The target is a Rieske domain-containing protein.

Target sequence: MKTFTLGQSREQVMALIPDRGIKLVQLGTVKICVSRLGNEFFAFETLCPHQKTPLHQGQVTGLAEVICPLHHFRFDLHTGQVRSGNCAELKVYKNLLCEEGLQIFI

Starting nanobody, numbered sequentially along the chain: QVQLQESGGGLVQPGGSLRLSCAASGFTFSNEDMYWVRQAPEKGLEWVSTIRYDGSITYYKDSVKGRFTVSRDNAKNTLYLQMNSLKPEDAAQYYCAKLDGNYINPNNPYGSRGQGTQVTVSS

Modelled complex:
């Protein structure tokens, strides 16, 4: 398990990703998606489990879901569980918002 | 080619106001979240404000809340920062910035930015 810190402070990282936004983030040699809903952050794999569509092109809902832009499958951002669709679960990563930024555990 | 041009800086007294502008070209401005960042002498780049691509959500560094207002005019491809009640600690080179394709590189999180405009606050 590797730990990465995104941003330079709690304040800066909260503003780096506007509410319901999805950003593609480089962490060492790996890329992930990081999204936000209110004051909560979510980290997950970049490609939709169904047909490998980039999820940063999708949408975050008020129910903490990411919607794949191709077939509109929905994945729970806390667990990766499929809420709508027929595919494998989305891989999600733990995160912790600290005074130093957003810690992401891969 | 992405181009960002900041303007509106200058010298003001403490308590004064300035309005910064950022003219954008070479990309679809209305698709991009925009950021104001600043750099004081011998200091790192400091985040100031964020505005979502559609202008519906804004964020501010705690020390500027209530004094600064970020806005955008997507029809004119222009980003603004209204700075009121300016303090000596606000003196810096101000830059507008965007991420490259919603991508965050931790070594350069504000991938594209202009040349900046200087804000000086003195009595």
């Amino acid at each position: 398990m590797k730990t990465f810190t995104l941003g330079q402070s709690r304040e800066q990282v909260m503003a780096l990703i506007p509410d319901r936004g999805i950003k593609l983030v480089q962490l060492g040699t790996v890329k992930i998606c990081v999204s936000r809903l209110g004051n909560e952050f979510f980290a997950f794999e970049t490609l939709c489990p169904h047909q490998k569509t980039p999820l940063h092109q999708g949408q975050v809902t008020g129910l903490a879901e990411v919607i794949c832009p191709l077939h509109h499958f929905r994945f729970d951002l806390h667990t990766g569980q499929v809420r709508s669709g027929n595919c494998a679960e989305l891989k999600v990563y733990k995160n912790l918002l600290c005074e130093e930024g957003l810690q992401i555990f891969i | 080619q992405v181009q960002l041009q900041e303007s509106g800086g200058g010298l003001v007294q403490p308590g004064g106001s300035l309005r910064l502008s950022c003219a954008a070209s070479g990309f679809t401005f209305s698709n991009e979240d925009m950021y104001w960042v600043r750099q004081a002498p011998e200091k790192g780049l400091e985040w100031v404000s964020t505005i979502r691509y559609d202008g519906s959500i804004t964020y501010y560094k705690d020390s500027v809340k209530g004094r600064f207002t970020v806005s955008r005019d997507n029809a004119k491809n222009t980003l603004y920062l209204q700075m009121n009640s300016l303090k000596p600690e606000d003196a810096a080179q101000y830059y507008c910035a965007k991420l490259d394709g919603n991508y965050i590189n931790p070594n350069n999180p504000y991938g594209s930015r202009g040349q900046g405009t200087q804000v000086t606050v003195s009595s």

All structures and binding effects described here are computed predictions, not experimental measurements.

## Trial 1

The starting binder receives Y to T at position 59, G to F at position 101 and Y to F at position 103. Binder Y59 lies against target A15, P18 and R36 and hydrogen-bonds to the D19 backbone, while G101 grazes target H56. Binder Y103 contacts target L24, Q26 and K31, hydrogen-bonding to Q26.

Taken together, the changes are predicted to hurt binding greatly. No reliable pose emerges, possibly because two hydrogen-bonding tyrosines are lost. The starting design remains the incumbent, the best design so far and the basis for the next trial.

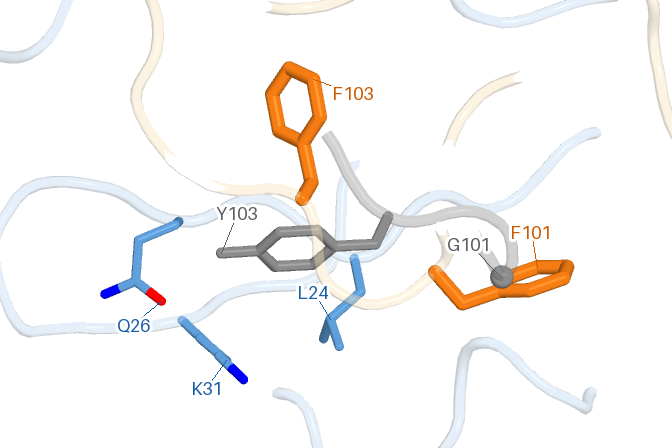
Y to F at position 103 and G to F at position 101, overlaid on the earlier pose, with old side chains gray, new ones orange and target L24, Q26 and K31 blue. These views use one predicted model apiece and draw its polar contacts as dashes; some don't hold up in repeat predictions, and the text doesn't count them.

## Trial 2

The changes are D to G at position 33, L to D at position 99 and Y to R at position 103. Binder D33 touches target P18 and forms a salt bridge with target K23, which binder L99 also contacts. Y103 rests on target L24, Q26 and K31.

The predicted result is a large regression from the incumbent, which stands. The variant cannot be placed reliably, though repulsion between the arginine and target K31 may contribute.

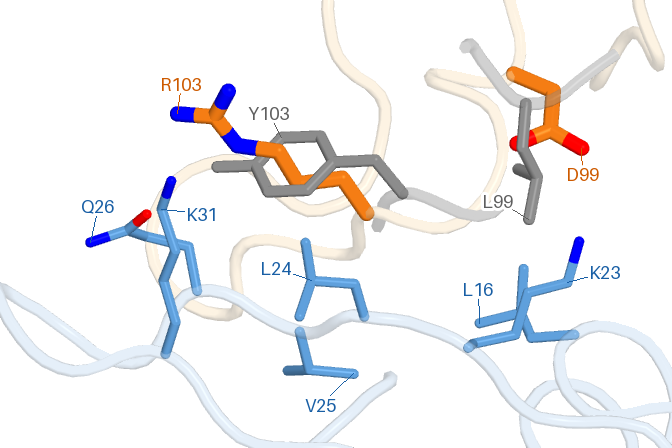
Y to R at position 103 and L to D at position 99, with target K23, L24, Q26 and K31.

## Trial 3

This trial combines Y to N at position 59, L to I at position 99 and Y to V at position 110. Binder Y59 contacts target A15, P18, D19 and R36, and L99 touches target K23. Y110 hydrogen-bonds to target Q12 and leans on L16.

The resulting binder is predicted to grip far less firmly and is discarded. Binder N59 hydrogen-bonds to target R36, I99 reaches target L16 and K23, and V110 only grazes L16. Despite new contacts from binder P106 and P109, binder T50 and R52 lose their hold on target A15, P18 and D19. This suggests that CDR2, the second binding loop, loosens.

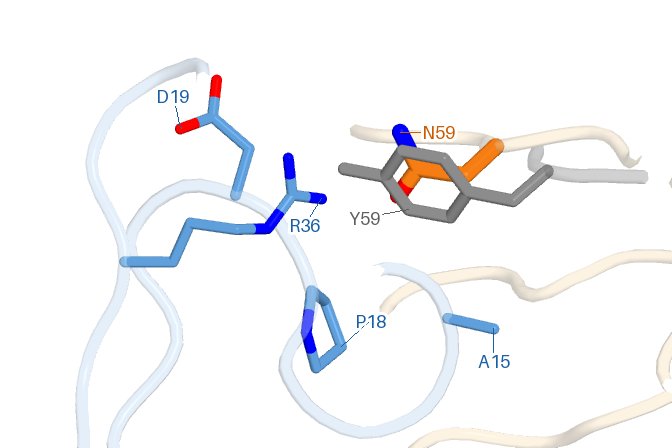
Y to N at position 59, with target A15, P18, D19 and R36.

## Trial 4

The single change is N to Y at position 102, in CDR3. Binder N102 touches and hydrogen-bonds to target K23 and pairs backbones with target L24.

The change greatly weakens predicted binding and is dropped. No dependable pose results, perhaps because a bulky ring fits poorly where the two backbones meet.

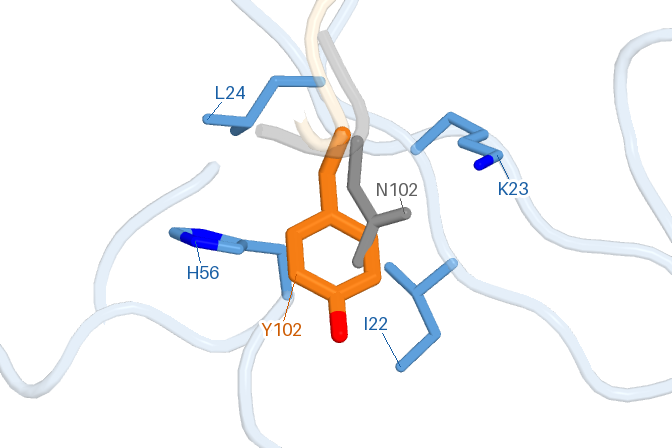
N to Y at position 102, with target I22, K23, L24 and H56.

## Trial 5

The change is Y to Q at position 110. Binder Y110 hydrogen-bonds to Q12 and touches L16, both in a target helix.

On its own, this change is predicted to help binding, and the variant becomes the incumbent. Q110 makes no persistent target contact. The backbones of binder L45 and W47 gain hydrogen bonds to target Q8, and binder R52 gains one to the target M14 backbone. Binder D33 loses target P18 and K23, and binder Y35 loses its hydrogen bond to the target L16 backbone. The benefit probably comes from a shift in how the whole binder sits.

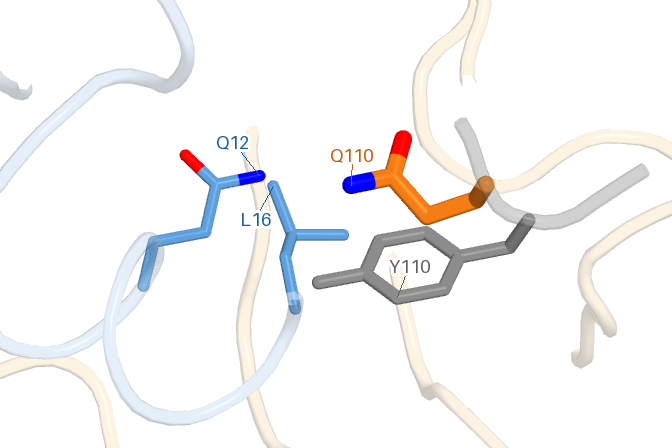
Y to Q at position 110, with target Q12 and L16.

## Trial 6

The changes are L to E at position 99, N to M at position 102 and I to W at position 104. Binder L99 grazes target L16 and K23, and N102 hydrogen-bonds to target K23 and L24. I104 nestles against target L16, K23 and V25, pairing backbones with L24 and Q26.

The prediction is a regression from the incumbent, which is kept. E99 gains a salt bridge to target K23, but M102 loses the asparagine's hydrogen bonds. W104 reaches target L6, G7 and L16 and loses the backbone bond to Q26. The new contacts apparently do not make up for poorer pairing with the target strand.

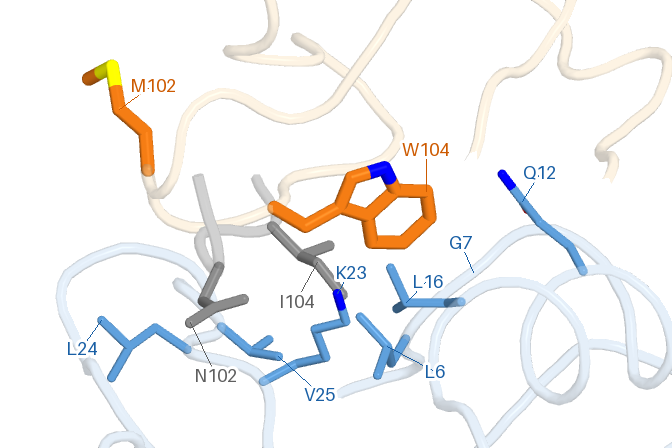
I to W at position 104 and N to M at position 102, with target L6, G7, L16, K23 and L24.

## Trial 7

This trial makes Y to M at position 35, Y to K at position 59 and Q to T at position 110. Binder Y35 touches target L16, Y59 covers target E11, M14 and A15, and Q110 has no lasting contact.

These yield a binder expected to grip far less firmly, so the incumbent stays. No clear pose emerges, and removing two aromatic rings from the target helix may be responsible.

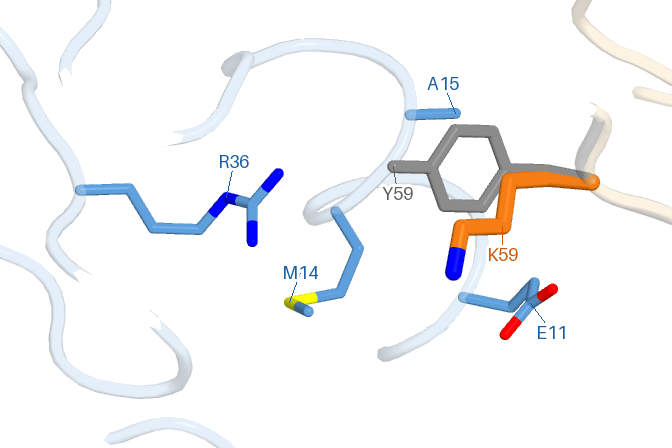
Y to K at position 59, overlaid on the earlier pose, with target E11, M14, A15 and R36.

## Trial 8

The changes are Y to V at position 59, I to N at position 104 and Q to A at position 110. Binder Y59 covers the target helix, I104 sits among target L16, K23 and V25, and Q110 has no stable partner.

The set sharply weakens predicted binding and is rejected. The pose is uncertain, but a polar asparagine plausibly suits the largely nonpolar site of I104 poorly.

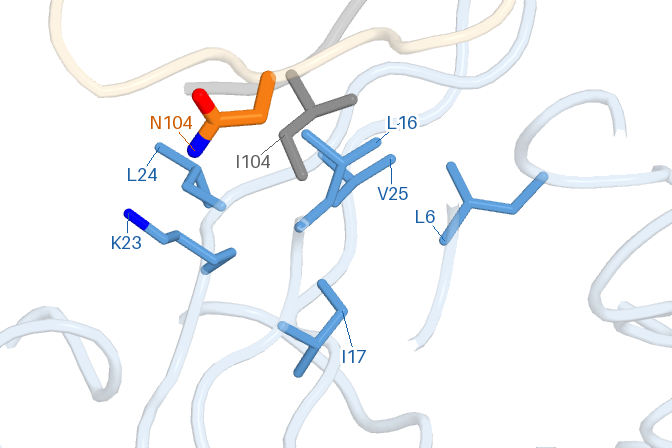
I to N at position 104, with target L16, K23, L24 and V25.

## Trial 9

This trial combines Y to K at position 35, T to N at position 50 and Y to K at position 103. Binder Y35 touches target L16, T50 touches target A15, and Y103 contacts target L24, Q26 and K31.

As a group, the changes are predicted to hurt binding severely, and none is kept. No reliable pose is found. The lysines may replace aromatic packing poorly and add positive charge near target K23 and K31.

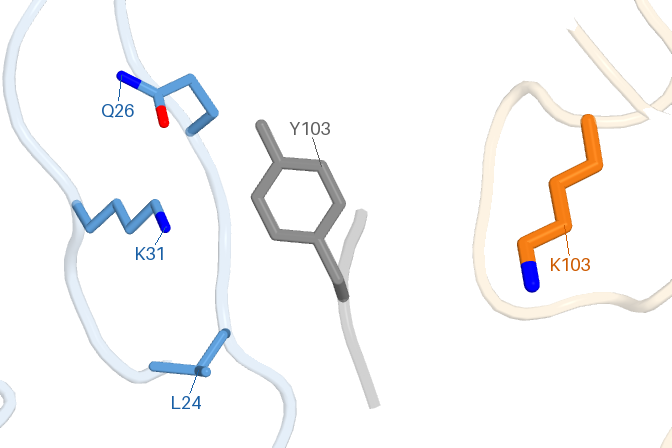
Y to K at position 103, overlaid on the earlier pose, with target L24, Q26 and K31.

## Trial 10

The changes are Y to W at position 35, R to T at position 52 and Y to I at position 59. Both binder tyrosines lie on the target helix. Binder R52 hydrogen-bonds to the backbones of target M14 and A15 and touches P18, close to the like-charged R36.

The computed outcome is a large regression, without a dependable pose, and the incumbent holds. One possible cause is that threonine is too short to reproduce the arginine's hydrogen bonds.

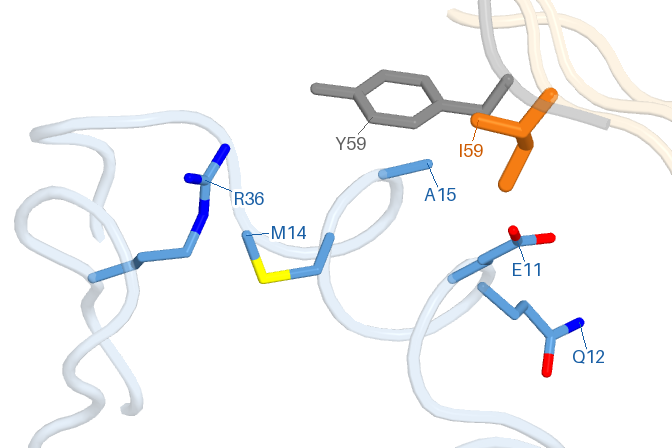
Y to I at position 59, with target E11, M14, A15 and R36.

## Trial 11

This trial makes G to D at position 101, N to D at position 102 and P to E at position 106. Binder G101 grazes target K23, N102 hydrogen-bonds to target K23 and L24, and P106 rests on target V25 and Q26.

The resulting binder is predicted to grip more firmly and becomes the incumbent. D102 forms a salt bridge with target K23 and keeps its backbone pairing, while D101 only brushes target H56. E106 pairs backbones with target Q26, lies against L27 and hydrogen-bonds to the G28 backbone. Unlike proline, glutamate has a backbone NH to donate. Extended strand pairing and complementary charge may both help, although neither is tested alone.

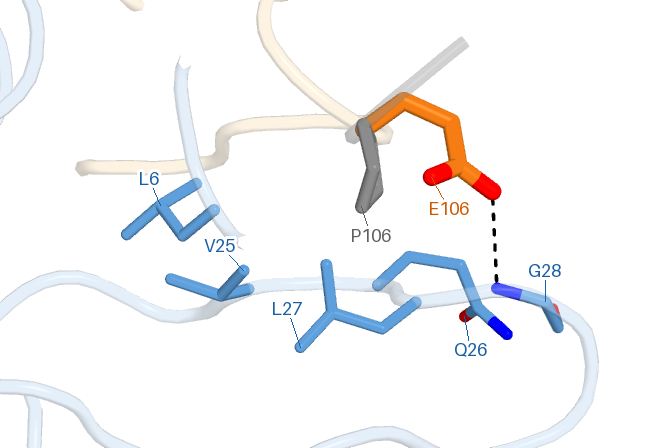
P to E at position 106, with target V25, Q26, L27 and G28.

## Trial 12

The single change is D to L at position 100. Binder D100 has no persistent contact with the target.

The change greatly weakens predicted binding, leaves the pose unresolved and is dropped. The contacts do not explain this, though the aspartate may support the shape of CDR3.

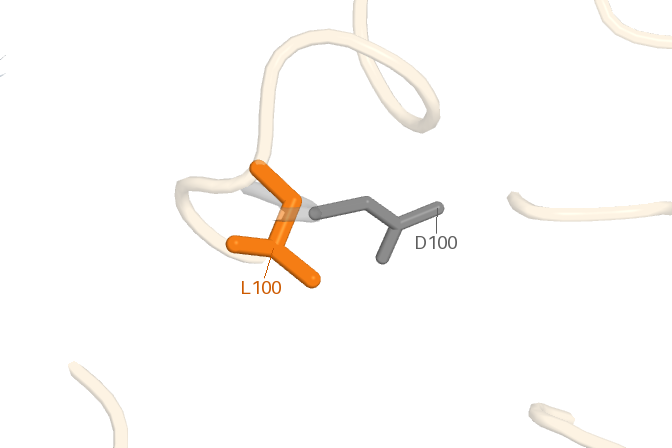
D to L at position 100, overlaid on the earlier pose, with no target residue near enough to draw.

## Trial 13

The change is D to L at position 33, in CDR1. Binder D33 now only grazes target P18.

Taken alone, it is predicted to hurt binding greatly and is not kept. No reliable pose emerges, and so slight a contact does not account for the loss.

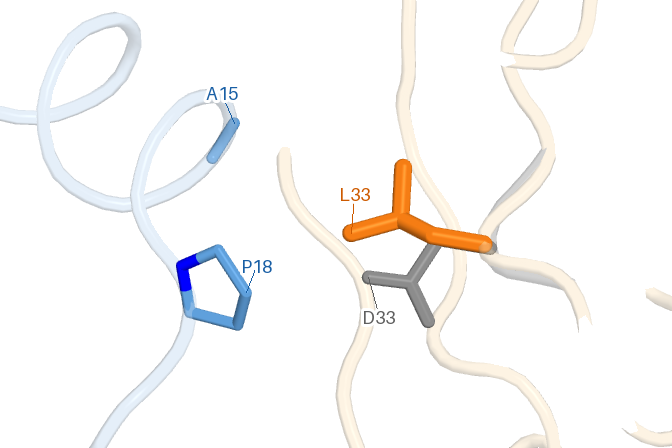
D to L at position 33, overlaid on the earlier pose, with target A15 and P18.

## Trial 14

The changes are R to K at position 52, I to V at position 104 and N to H at position 107. Binder R52 hydrogen-bonds to the target helix backbone, and I104 contacts target L16 and K23 through Q26. N107 hydrogen-bonds to the target G7 backbone and, through its own backbone, to target Q12.

The prediction is a large regression from the incumbent, which remains. The pose is uncertain, but even these conservative changes may disturb closely fitted packing and hydrogen bonds.

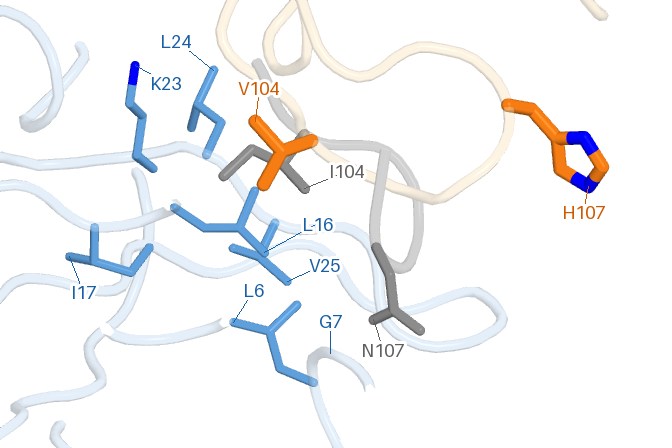
I to V at position 104 and N to H at position 107, with target G7, L16, K23 and V25.

## Trial 15

This trial combines Y to L at position 59, D to G at position 101 and N to Y at position 107. Binder Y59 covers target E11, M14 and A15, D101 brushes target H56, and N107 hydrogen-bonds to target G7 and Q12.

The variant is expected to grip far less firmly, has no clear pose and is discarded. Earlier incumbents accommodate G101, so the other two changes are likelier causes.

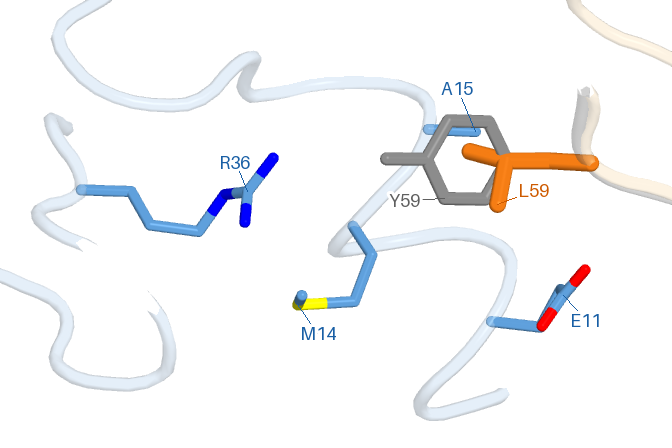
Y to L at position 59, overlaid on the earlier pose, with target E11, M14, A15 and R36.

## Trial 16

The changes are Y to K at position 35, T to S at position 50 and T to N at position 58. Binder Y35 grazes target A15 and L16, T50 rests on target A15, and T58 brushes target E11.

Together they greatly weaken predicted binding, and the incumbent stands. No dependable pose results. As in trial 9, a charge beside target A15 and L16 may be costly.

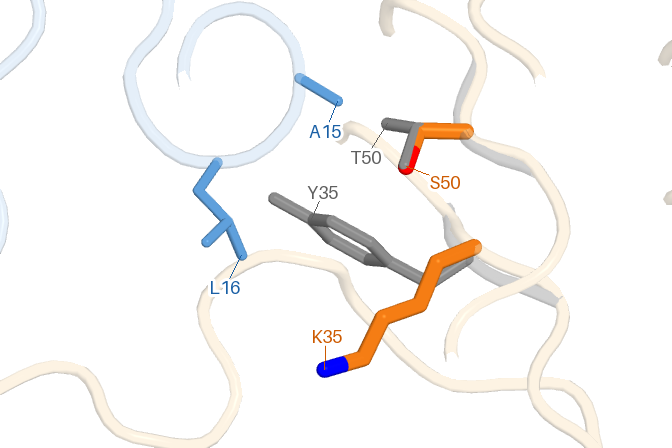
Y to K at position 35 and T to S at position 50, overlaid on the earlier pose, with target A15 and L16.

## Trial 17

This trial makes T to V at position 50, D to A at position 101 and N to E at position 107. Binder T50 touches target A15, D101 grazes target H56, and N107 hydrogen-bonds to target G7 and Q12.

In combination, they are predicted to hurt binding severely and are dropped. The pose is unresolved. Every replacement of N107 accompanies a large loss, suggesting that its short amide matters, though it is never changed alone.

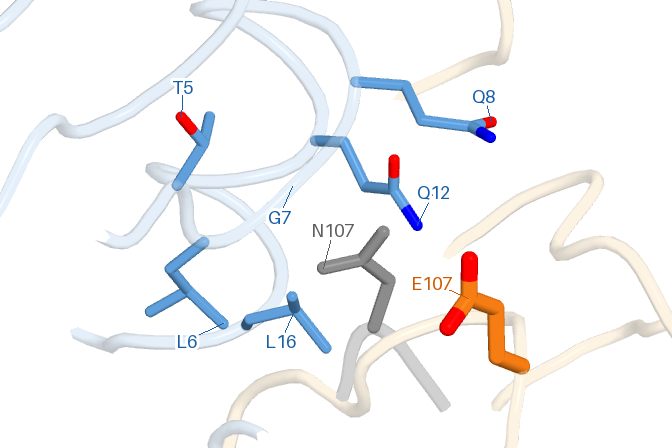
N to E at position 107, overlaid on the earlier pose, with target G7, Q8 and Q12.

## Trial 18

The changes are D to E at position 33, Y to I at position 35 and D to Y at position 102. Binder D33 grazes target P18, and Y35 grazes target A15 and L16. D102 forms a salt bridge with target K23 and pairs with the L24 backbone.

The computed result is a large regression, with no reliable pose, and the incumbent is retained. Tyrosine cannot form the salt bridge, and its effect alone in trial 4 makes it a likely contributor.

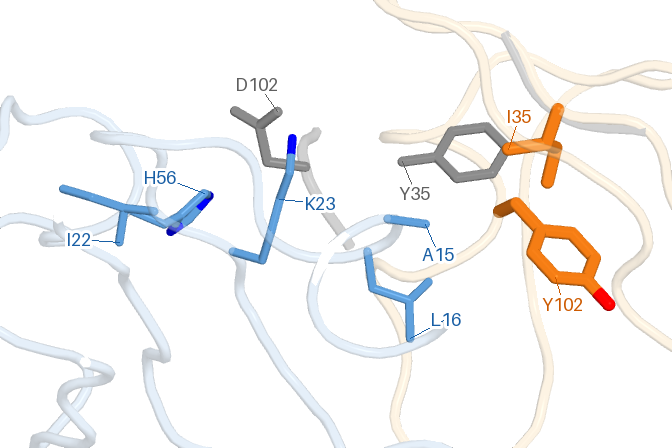
D to Y at position 102 and Y to I at position 35, overlaid on the earlier pose, with target A15, L16 and K23.

## Trial 19

This trial combines D to G at position 101, P to I at position 109 and Q to Y at position 110. Binder D101 grazes target H56, P109 grazes target L16, and Q110 has no lasting contact.

These yield a binder predicted to grip more firmly, which becomes the incumbent. Binder I109 and L99 now press against target L16, Y110 hydrogen-bonds to target Q12, and Y59 hydrogen-bonds to target R36. G101 only brushes target K23. Fuller nonpolar packing around L16 is a plausible reason. Since removing Y110 is favorable in trial 5, its return may depend on context or simply be tolerated.

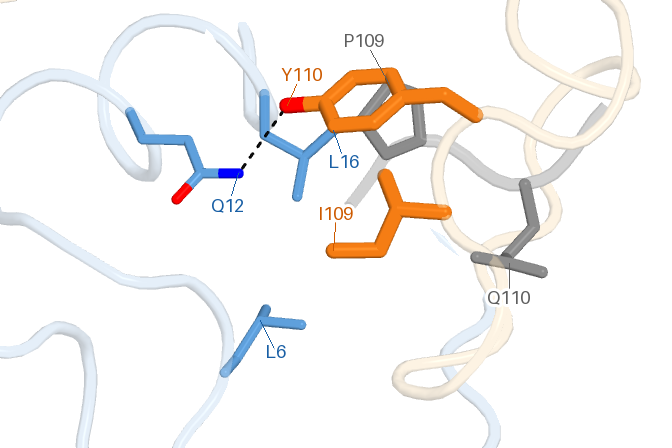
P to I at position 109 and Q to Y at position 110, with the old binder overlaid on the new pose beside target L6, Q12 and L16.

## Resulting design

The best design overall comes from trial 19 and is predicted to bind far better than the start. Its net changes are N to D at position 102, P to E at position 106 and P to I at position 109.

Final sequence: QVQLQESGGGLVQPGGSLRLSCAASGFTFSNEDMYWVRQAPEKGLEWVSTIRYDGSITYYKDSVKGRFTVSRDNAKNTLYLQMNSLKPEDAAQYYCAKLDGDYINENNIYGSRGQGTQVTVSS

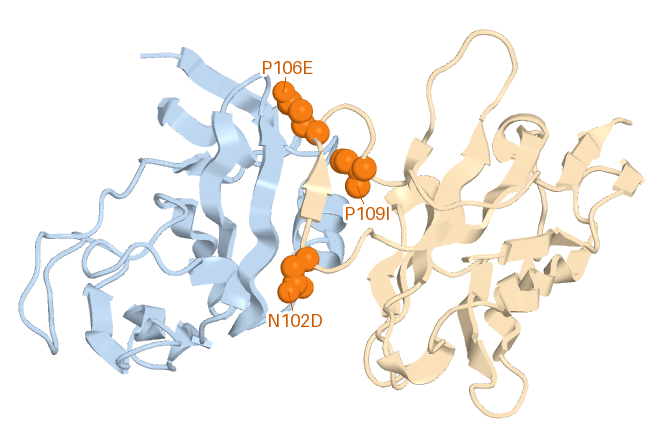
The whole final complex, with the target pale blue, the binder pale orange and side chains that differ from the start as orange spheres.

The predictions favor a CDR3 that pairs backbones with target L24 and Q26 through binder positions 102, 104 and 106. The preferred side chains are a short acid at 102 facing target K23, tyrosine at 103 over the strand, and isoleucine at 104 against target L16 and V25. Glutamate at 106 extends the contact to target G28, and asparagine is best retained at 107.

Along the target helix, the predictions favor hydrophobic cover for target L16 from binder Y35, L99 and I109, and packing around target A15 from binder W47, T50 and Y59. Binder R52 supplies a long hydrogen-bond donor to the helix backbone. Position 110 accepts tyrosine or glutamine, depending on context.

Single changes argue against tyrosine at binder position 102 and leucine in place of D33 or D100, even though those aspartates make little target contact. Combined changes argue, less directly, against lysine at 35, positive charge at 103, and replacing Y59, I104 or N107.